# Fitting a nanobody to a DUF6979 family protein

Our target is a DUF6979 family protein from Chromobacterium: MQQSRLEAIELYKTGTPLPEAWHLAAIKIFSQKQQASIEKGCPKSAFLGLASAGKIKGIPKGNYTKSEDNKNYALTALEIITNNPLLASDAKLLWKLVMNGVEKSHNQQMDVVITLWNAKKFSHQ

And here is the nanobody we start from: QVKLQQSGGGLVQPGGSLRLSCAASESISNILMMGWYRQAPGNQRELVATILRGGDTLYADSVKGRFTISRDNAKNTVYLQMNNLEPGDTAVYYCNLERLYPSGSISSYWGQGTQVTVSS

Predicted starting complex, target first:
């Protein structure tokens, strides 16, 4: 999962549209048995949401996803770890903070944010 | 609007202990997090310890096993117990409080800073 997020950024830089770049990067990393999980809606929407808000180096602000919920979760998480980098090591704990008391299952949205953070892929890193 | 009043600190010999306190002007029972940062001369401010809503704690590697963050909700106060202090712990220590609003906005508040000096 971490490698595919970083590879999607590189594919975008060569001219591939971002949703397609995510898909192509994921296919290269996962086996046939894992391909159903490659296109999980939540982590994909979190990534495209961060890109839509202009948060990722080298990707202009735009409209790459229609999902508002996963976009907002990712943006809140980014602000939290920007202020408290120790949270960039624990996706489950970060998710609980983002939910702010709401019970909802985590589906790798925080893993996207943490992976990009640790690889220094956000615009202000 | 939230005011953070720090106390404690001072001069201590290596191996000694200090306890820092940070009292908030409002209830801390449902905040996002509180934490302690430190800044030595010539360095960037670094996060030392944080305590989260729900009570979970996180520590920088450099202080694990020596420092303990805790809170007393009745007193609206968070504490940093610092044991086995080293000269490298010399810094100004800042308390921080963050709130997450339903809008998704985060507000961040800082204490005034407390000097800790570890010297022979």
């Amino acid at each position: 999962m971490q490698q595919s997020r970083l590879e999607a950024i590189e594919l975008y830089k060569t001219g591939t549209p971002l949703p397609e770049a995510w898909h192509l990067a994921a296919i290269k990393i996962f086996s046939q048995k894992q391909q159903a999980s490659i296109e999980k809606g939540c982590p994909k929407s979190a990534f495209l949401g961060l890109a839509s808000a202009g948060k990722i180096k080298g990707i202009p602000k735009g409209n790459y996803t229609k999902s508002e919920d996963n976009k907002n979760y990712a943006l809140t998480a980014l602000e939290i770890i920007t202020n408290n980098p120790l949270l960039a090591s624990d996706a489950k704990l970060l998710w609980k903070l983002v939910m702010n008391g709401v019970e909802k299952s985590h589906n790798q949205q925080m893993d996207v944010v943490i992976t990009l953070w640790n690889a220094k892929k956000f615009s202000h890193q | 609007q939230v005011k953070l009043q720090q106390s404690g600190g001072g001069l201590v010999q290596p191996g000694g202990s200090l306890r820092l306190s940070c009292a908030a002007s409002e209830s801390i029972s449902n905040i996002l997090m509180m934490g302690w940062y430190r800044q030595a001369p010539g360095n960037q401010r670094e996060l030392v310890a944080t305590i989260l809503r729900g009570g979970d704690t996180l520590y920088a590697d450099s202080v694990k096993g020596r420092f303990t963050i805790s809170r007393d909700n009745a007193k609206n106060t968070v504490y940093l117990q610092m044991n086995n202090l080293e000269p490298g712990d010399t810094a100004v220590y800042y308390c921080n409080l963050e709130r997450l609003y339903p809008s998704g906005s985060i507000s961040s508040y800082w204490g005034q800073g407390t000097q800790v000096t570890v010297s022979s």

The site is mostly helical. It offers the hydrophobic target residues I80, L86, L87, L93 and L97, along with polar T76, E79, N83 and K96, while N84 and N100 sit in loops. The nanobody meets it with all three binding loops, the CDRs, and part of its framework. We number each chain sequentially, without an antibody numbering scheme.

Each round makes one or more replacements in the running best. Every structure and outcome here is a computed prediction, not a laboratory measurement.

## The binding loops and the edge of CDR3

Round 1 is L32→Y/T50→L/R53→L/I106→V, and the predicted interaction loses strength against the starting design. Beforehand, binder L32 rests against target I80 and L97, binder T50 grazes target N84, binder R53 hydrogen-bonds to target N100 and the L97 backbone, and binder I106 lies against target E79 and I80. The variant has no reliable placement, and we cannot single out a culprit.

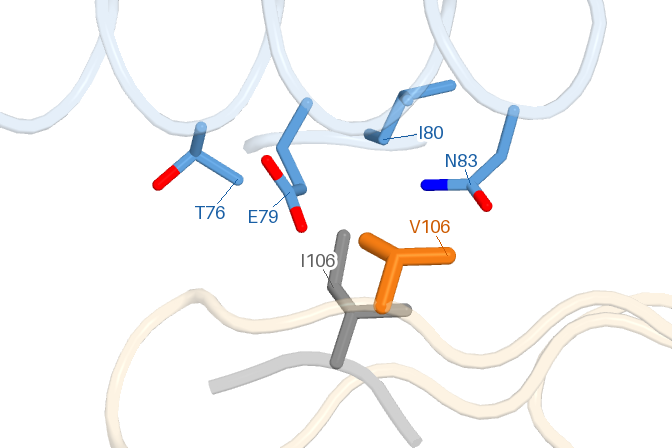
Binder I106→V near target T76, E79, I80 and N83, with the old side chain gray, the new one orange and the target's residues blue. Dashes in these pictures mark polar contacts in a single prediction; only those that persist from model to model count as bonds in the text.

In round 2, when S108→D is introduced into CDR3, predicted binding is greatly weakened. The serine has no steady target contact, and the variant cannot be placed with confidence, so the contacts offer no explanation.

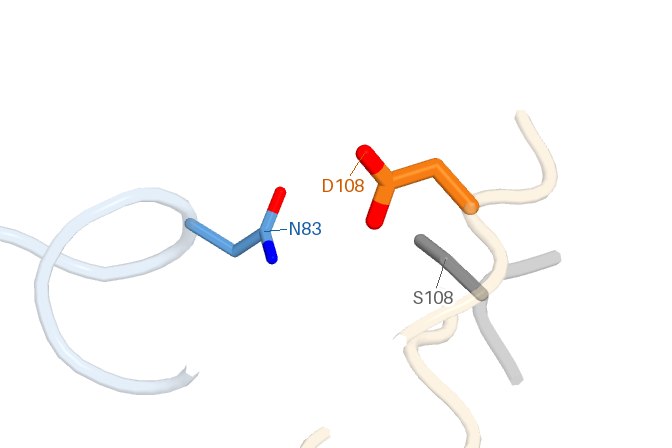
Binder S108→D with target N83.

For round 3, our calculations indicate that D56→E in CDR2 favors complex formation, and we carry it forward. Both side chains lean on target L93, while binder M33 loses its contact with target L87. Glutamate carries the same charge one carbon farther out. That reach may help, although these contacts do not show how.

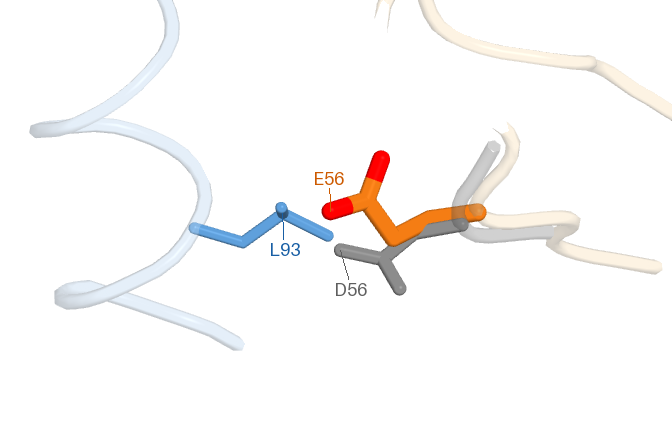
Binder D56→E with target L93.

Round 4 is S108→D, now alongside binder E56: a far worse predicted binder. Again, a serine with no steady partner gives way to a charge, and no dependable pose emerges.

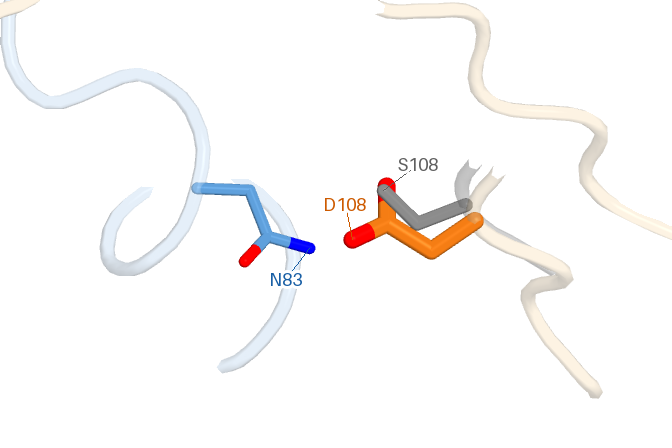
Binder S108→D beside target N83.

## Facing target T76, I80 and N83

Round 5 brings M33→D/L100→M/Y101→A/I106→V, and the modelled interaction loses much of its strength. In the running best, M33 of CDR1 touches target N84. In CDR3, L100 nestles against target T76, V98 and N100, and binder Y101 only brushes that asparagine. Adding a charge while trimming side chains at binder positions 101 and 106 may cost hydrophobic packing, but the variant's pose is too uncertain to tell.

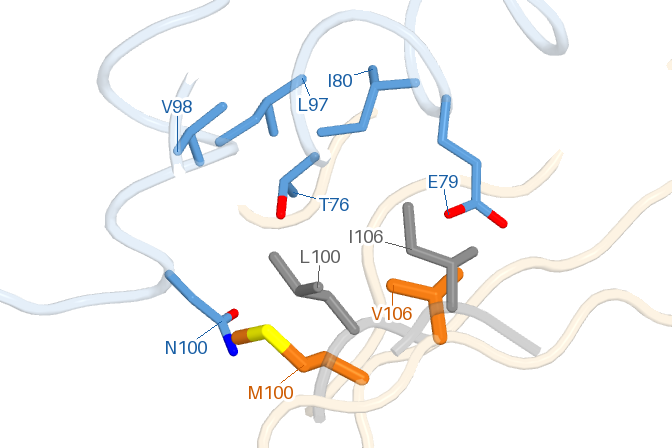
Binder I106→V and L100→M, laid onto the earlier design's pose, with target T76, E79, I80, L97, V98 and N100.

In round 6, when E98→L enters CDR3, predicted binding is improved, and this becomes the running best. The glutamate both touches and hydrogen-bonds to target N83, whereas leucine keeps only the packing. Why would giving up a hydrogen bond help? Perhaps that bond never repays the cost of drawing a charged group out of water.

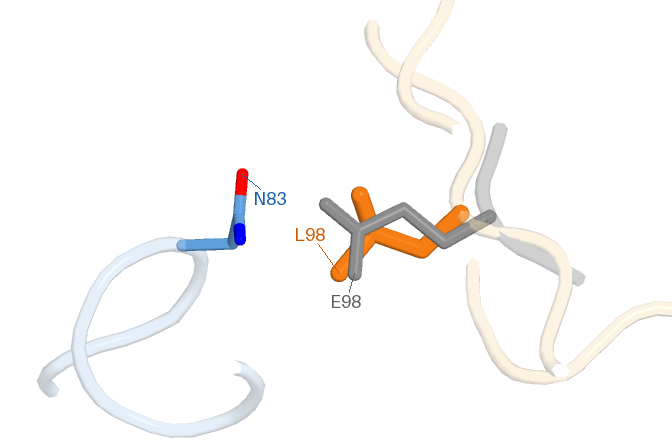
Binder E98→L with target N83.

## CDR2 and the far side of CDR3

For round 7, the calculations indicate that R53→L/E56→N/G104→T/S108→L strongly disfavors complex formation. In the running best, binder R53 hydrogen-bonds to target N100, and binder E56 now shows a salt bridge to target K96. Binder G104 and S108 merely skim target T76 and N83, respectively. Leucine cannot supply arginine's side-chain hydrogen bonds, nor asparagine a salt bridge. Those are plausible losses, but the replacements come together and leave no trustworthy pose.

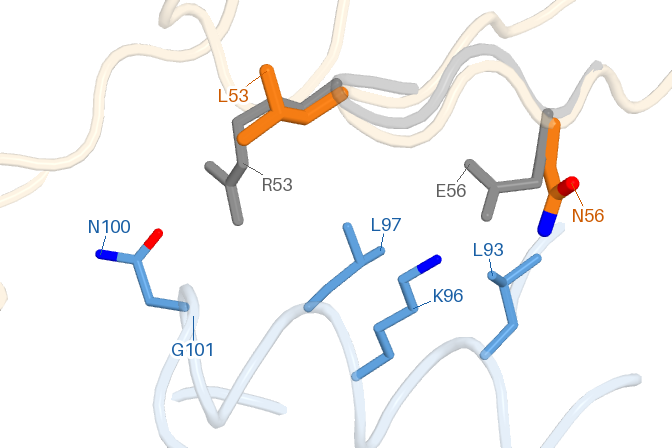
Binder E56→N and R53→L, laid onto the earlier design's pose, with target L93, K96, L97, N100 and G101.

Round 8 is S108→D, with binder L98 now present: a worse predicted binder. Serine and aspartate both just graze target N83. We might infer that the charge approaches the interface without finding a partner to compensate.

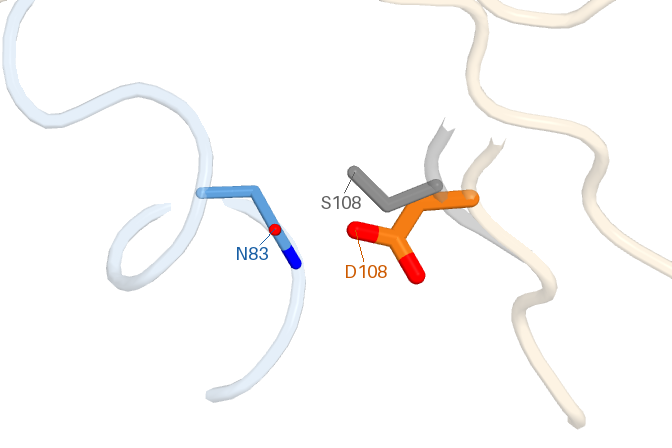
Binder S108→D near target N83.

Round 9 tries I106→V alone, and the computed interaction keeps about the strength of the running best, so isoleucine stays. Valine, one carbon smaller, holds on to target E79 but no longer reaches target I80. In this pose, that contact seems dispensable.

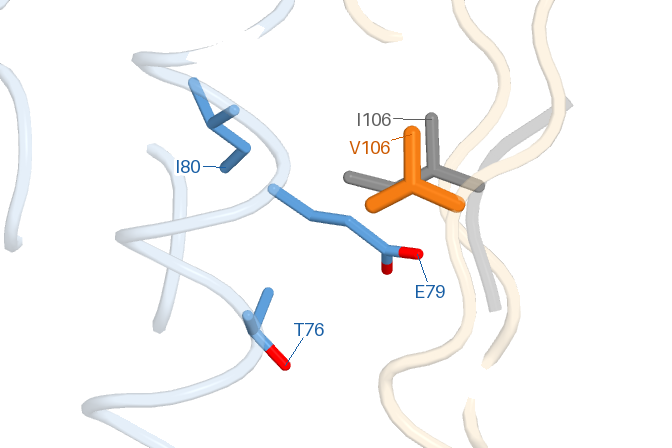
Binder I106→V with target T76, E79 and I80.

In round 10, when T50→R is introduced into CDR2, predicted binding is sharply weakened. In the running best, the compact threonine sits against target N84 and hydrogen-bonds to it. Arginine instead bonds to target T76 and the backbone of target V98, with the nanobody in a different pose. The long side chain probably does not fit the original arrangement.

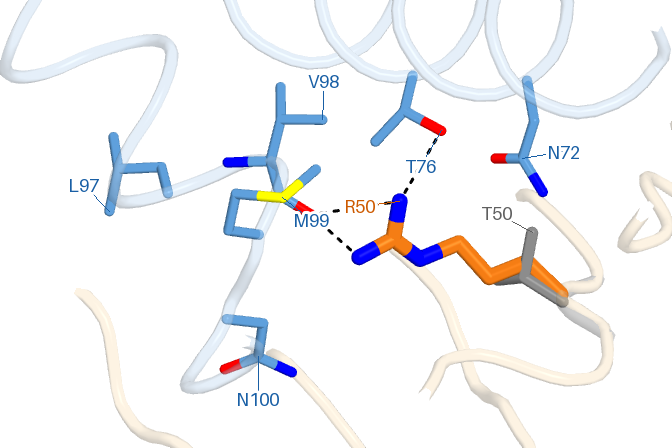
Binder T50→R, with the old binder laid onto the new pose, among target N72, T76, L97, V98, M99 and N100.

## CDR1 and CDR3 around target N84 and L97

For round 11, our calculations indicate that L32→I/T57→I/I106→V/S108→D favors complex formation, and all four replacements go forward. The pose shifts. Binder I32 keeps target L97 but lets go of I80, and binder position 57 still has no steady contact. Binder V106 touches target E79, I80 and N83, while binder D108 settles against target N83 and N84, hydrogen-bonding to the latter.

Elsewhere, the binder's framework residues Y37 and R45 gain target L86, and binder M33 gains target L97. In exchange, binder M33 and L47 leave target N84, and binder Y37 loses its bond to the target N83 backbone. Notice that S108→D is unfavorable every time it comes alone. Here its companions may permit a pose that gives the aspartate a partner, but no single replacement can take the credit.

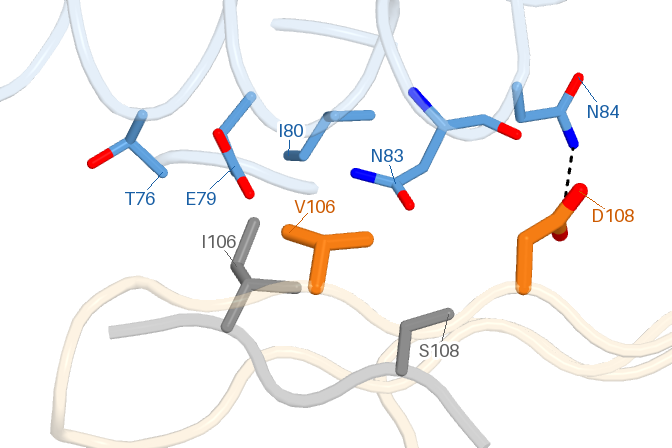
Binder I106→V and S108→D with target T76, E79, I80, N83 and N84.

Round 12 is L100→R in CDR3: a far worse predicted binder. Leucine rests on target T76, and with arginine no convincing pose appears. A long, charged side chain may be hard to accommodate so near the target's hydrophobic I80 and L97.

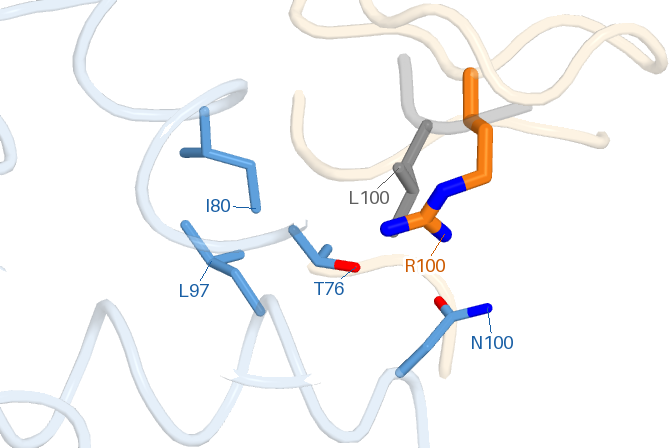
Binder L100→R with target T76, I80, L97 and N100.

Round 13 makes D108→Y, and the predicted interaction loses strength against the running best. Tyrosine still touches target N83, but trades the hydrogen bond to target N84 for one to the target E79 backbone. The nanobody shifts: its M33 moves from target L87 and L97 to N84, and its Y37 leaves target L86 to bond with N83. The bulky ring may push the binder off those leucines, a loss the new hydrogen bonds apparently do not cover.

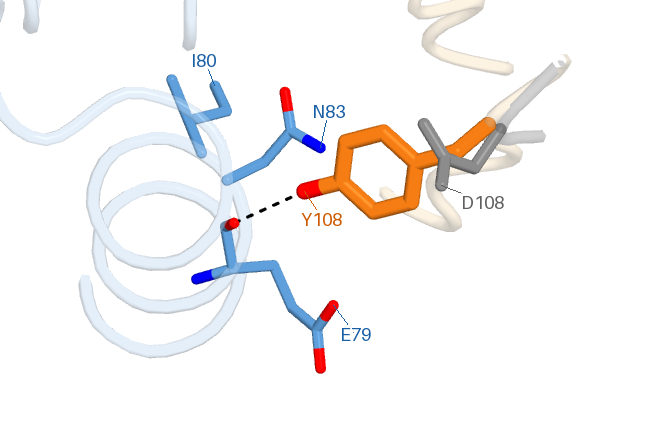
Binder D108→Y, with the old binder laid onto the new pose, near target E79, I80 and N83.

In round 14, when G104→D is introduced into CDR3, modelled binding is greatly weakened. Glycine only brushes target E79, and the variant has no reliable placement. Aspartate might repel that glutamate, or the loop may need glycine's backbone freedom.

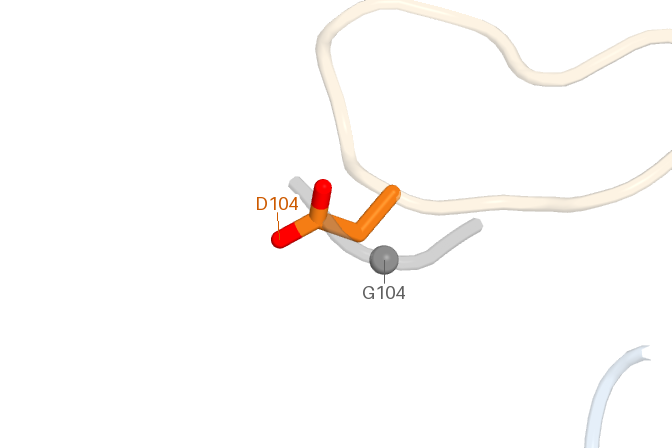
Binder G104→D, with no target residue close enough to be drawn.

For round 15, the calculations indicate that M33→L in CDR1 strongly disfavors complex formation. Methionine lies against target L87 and L97, whereas leucine meets target N84 in a shifted pose. Binder I32 loses target L97, and binder Y37 and R45 lose target L86. Binder L47 picks up target N84 and L86, and binder Y37 regains the target N83 backbone. Hydrophobicity alone seems insufficient: a flexible, unbranched chain may fit where a branched one cannot.

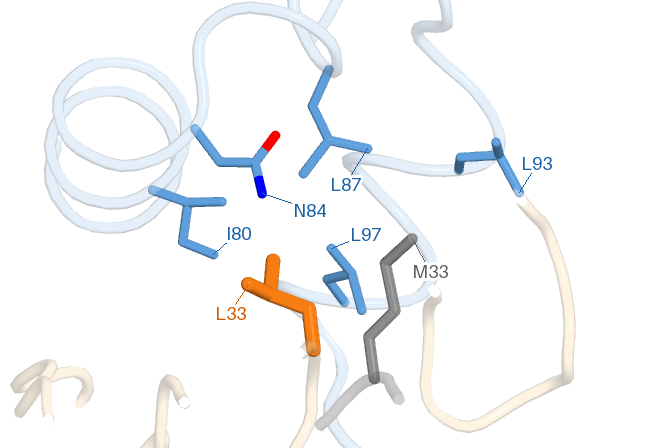
Binder M33→L with target I80, N84, L87, L93 and L97.

## The whole interface

The overall best comes from round 11. It carries L32→I/D56→E/T57→I/E98→L/I106→V/S108→D and is predicted to bind far better than the start, with a confidently modelled interface.

Here is its sequence: QVKLQQSGGGLVQPGGSLRLSCAASESISNIIMMGWYRQAPGNQRELVATILRGGEILYADSVKGRFTISRDNAKNTVYLQMNNLEPGDTAVYYCNLLRLYPSGSVSDYWGQGTQVTVSS

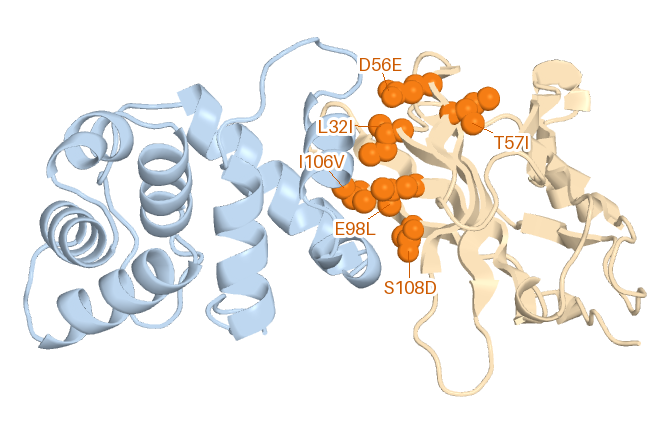
The final complex, with the target pale blue, the binder pale orange and the side chains that differ from the start as orange spheres.

So what does this target want? The predictions favor covering its leucines: binder I32 and M33 on target L97, that methionine also on target L87, binder L52 on target L93, and framework Y37, R45 and W110 on target L86. Around that patch they favor matched polar partners, with binder E56 reaching target K96 and binder R53 bonding to target N100, although the arginine is never tested alone.

In CDR3, they favor leucine over glutamate at 98, leucine at 100, glycine at 104, and either valine or isoleucine at 106. Aspartate at 108 is favored only in company, in the pose where it bonds to target N84. They advise against arginine at binder 50 or 100, aspartate at 104, tyrosine at 108, and even the seemingly mild leucine at 33.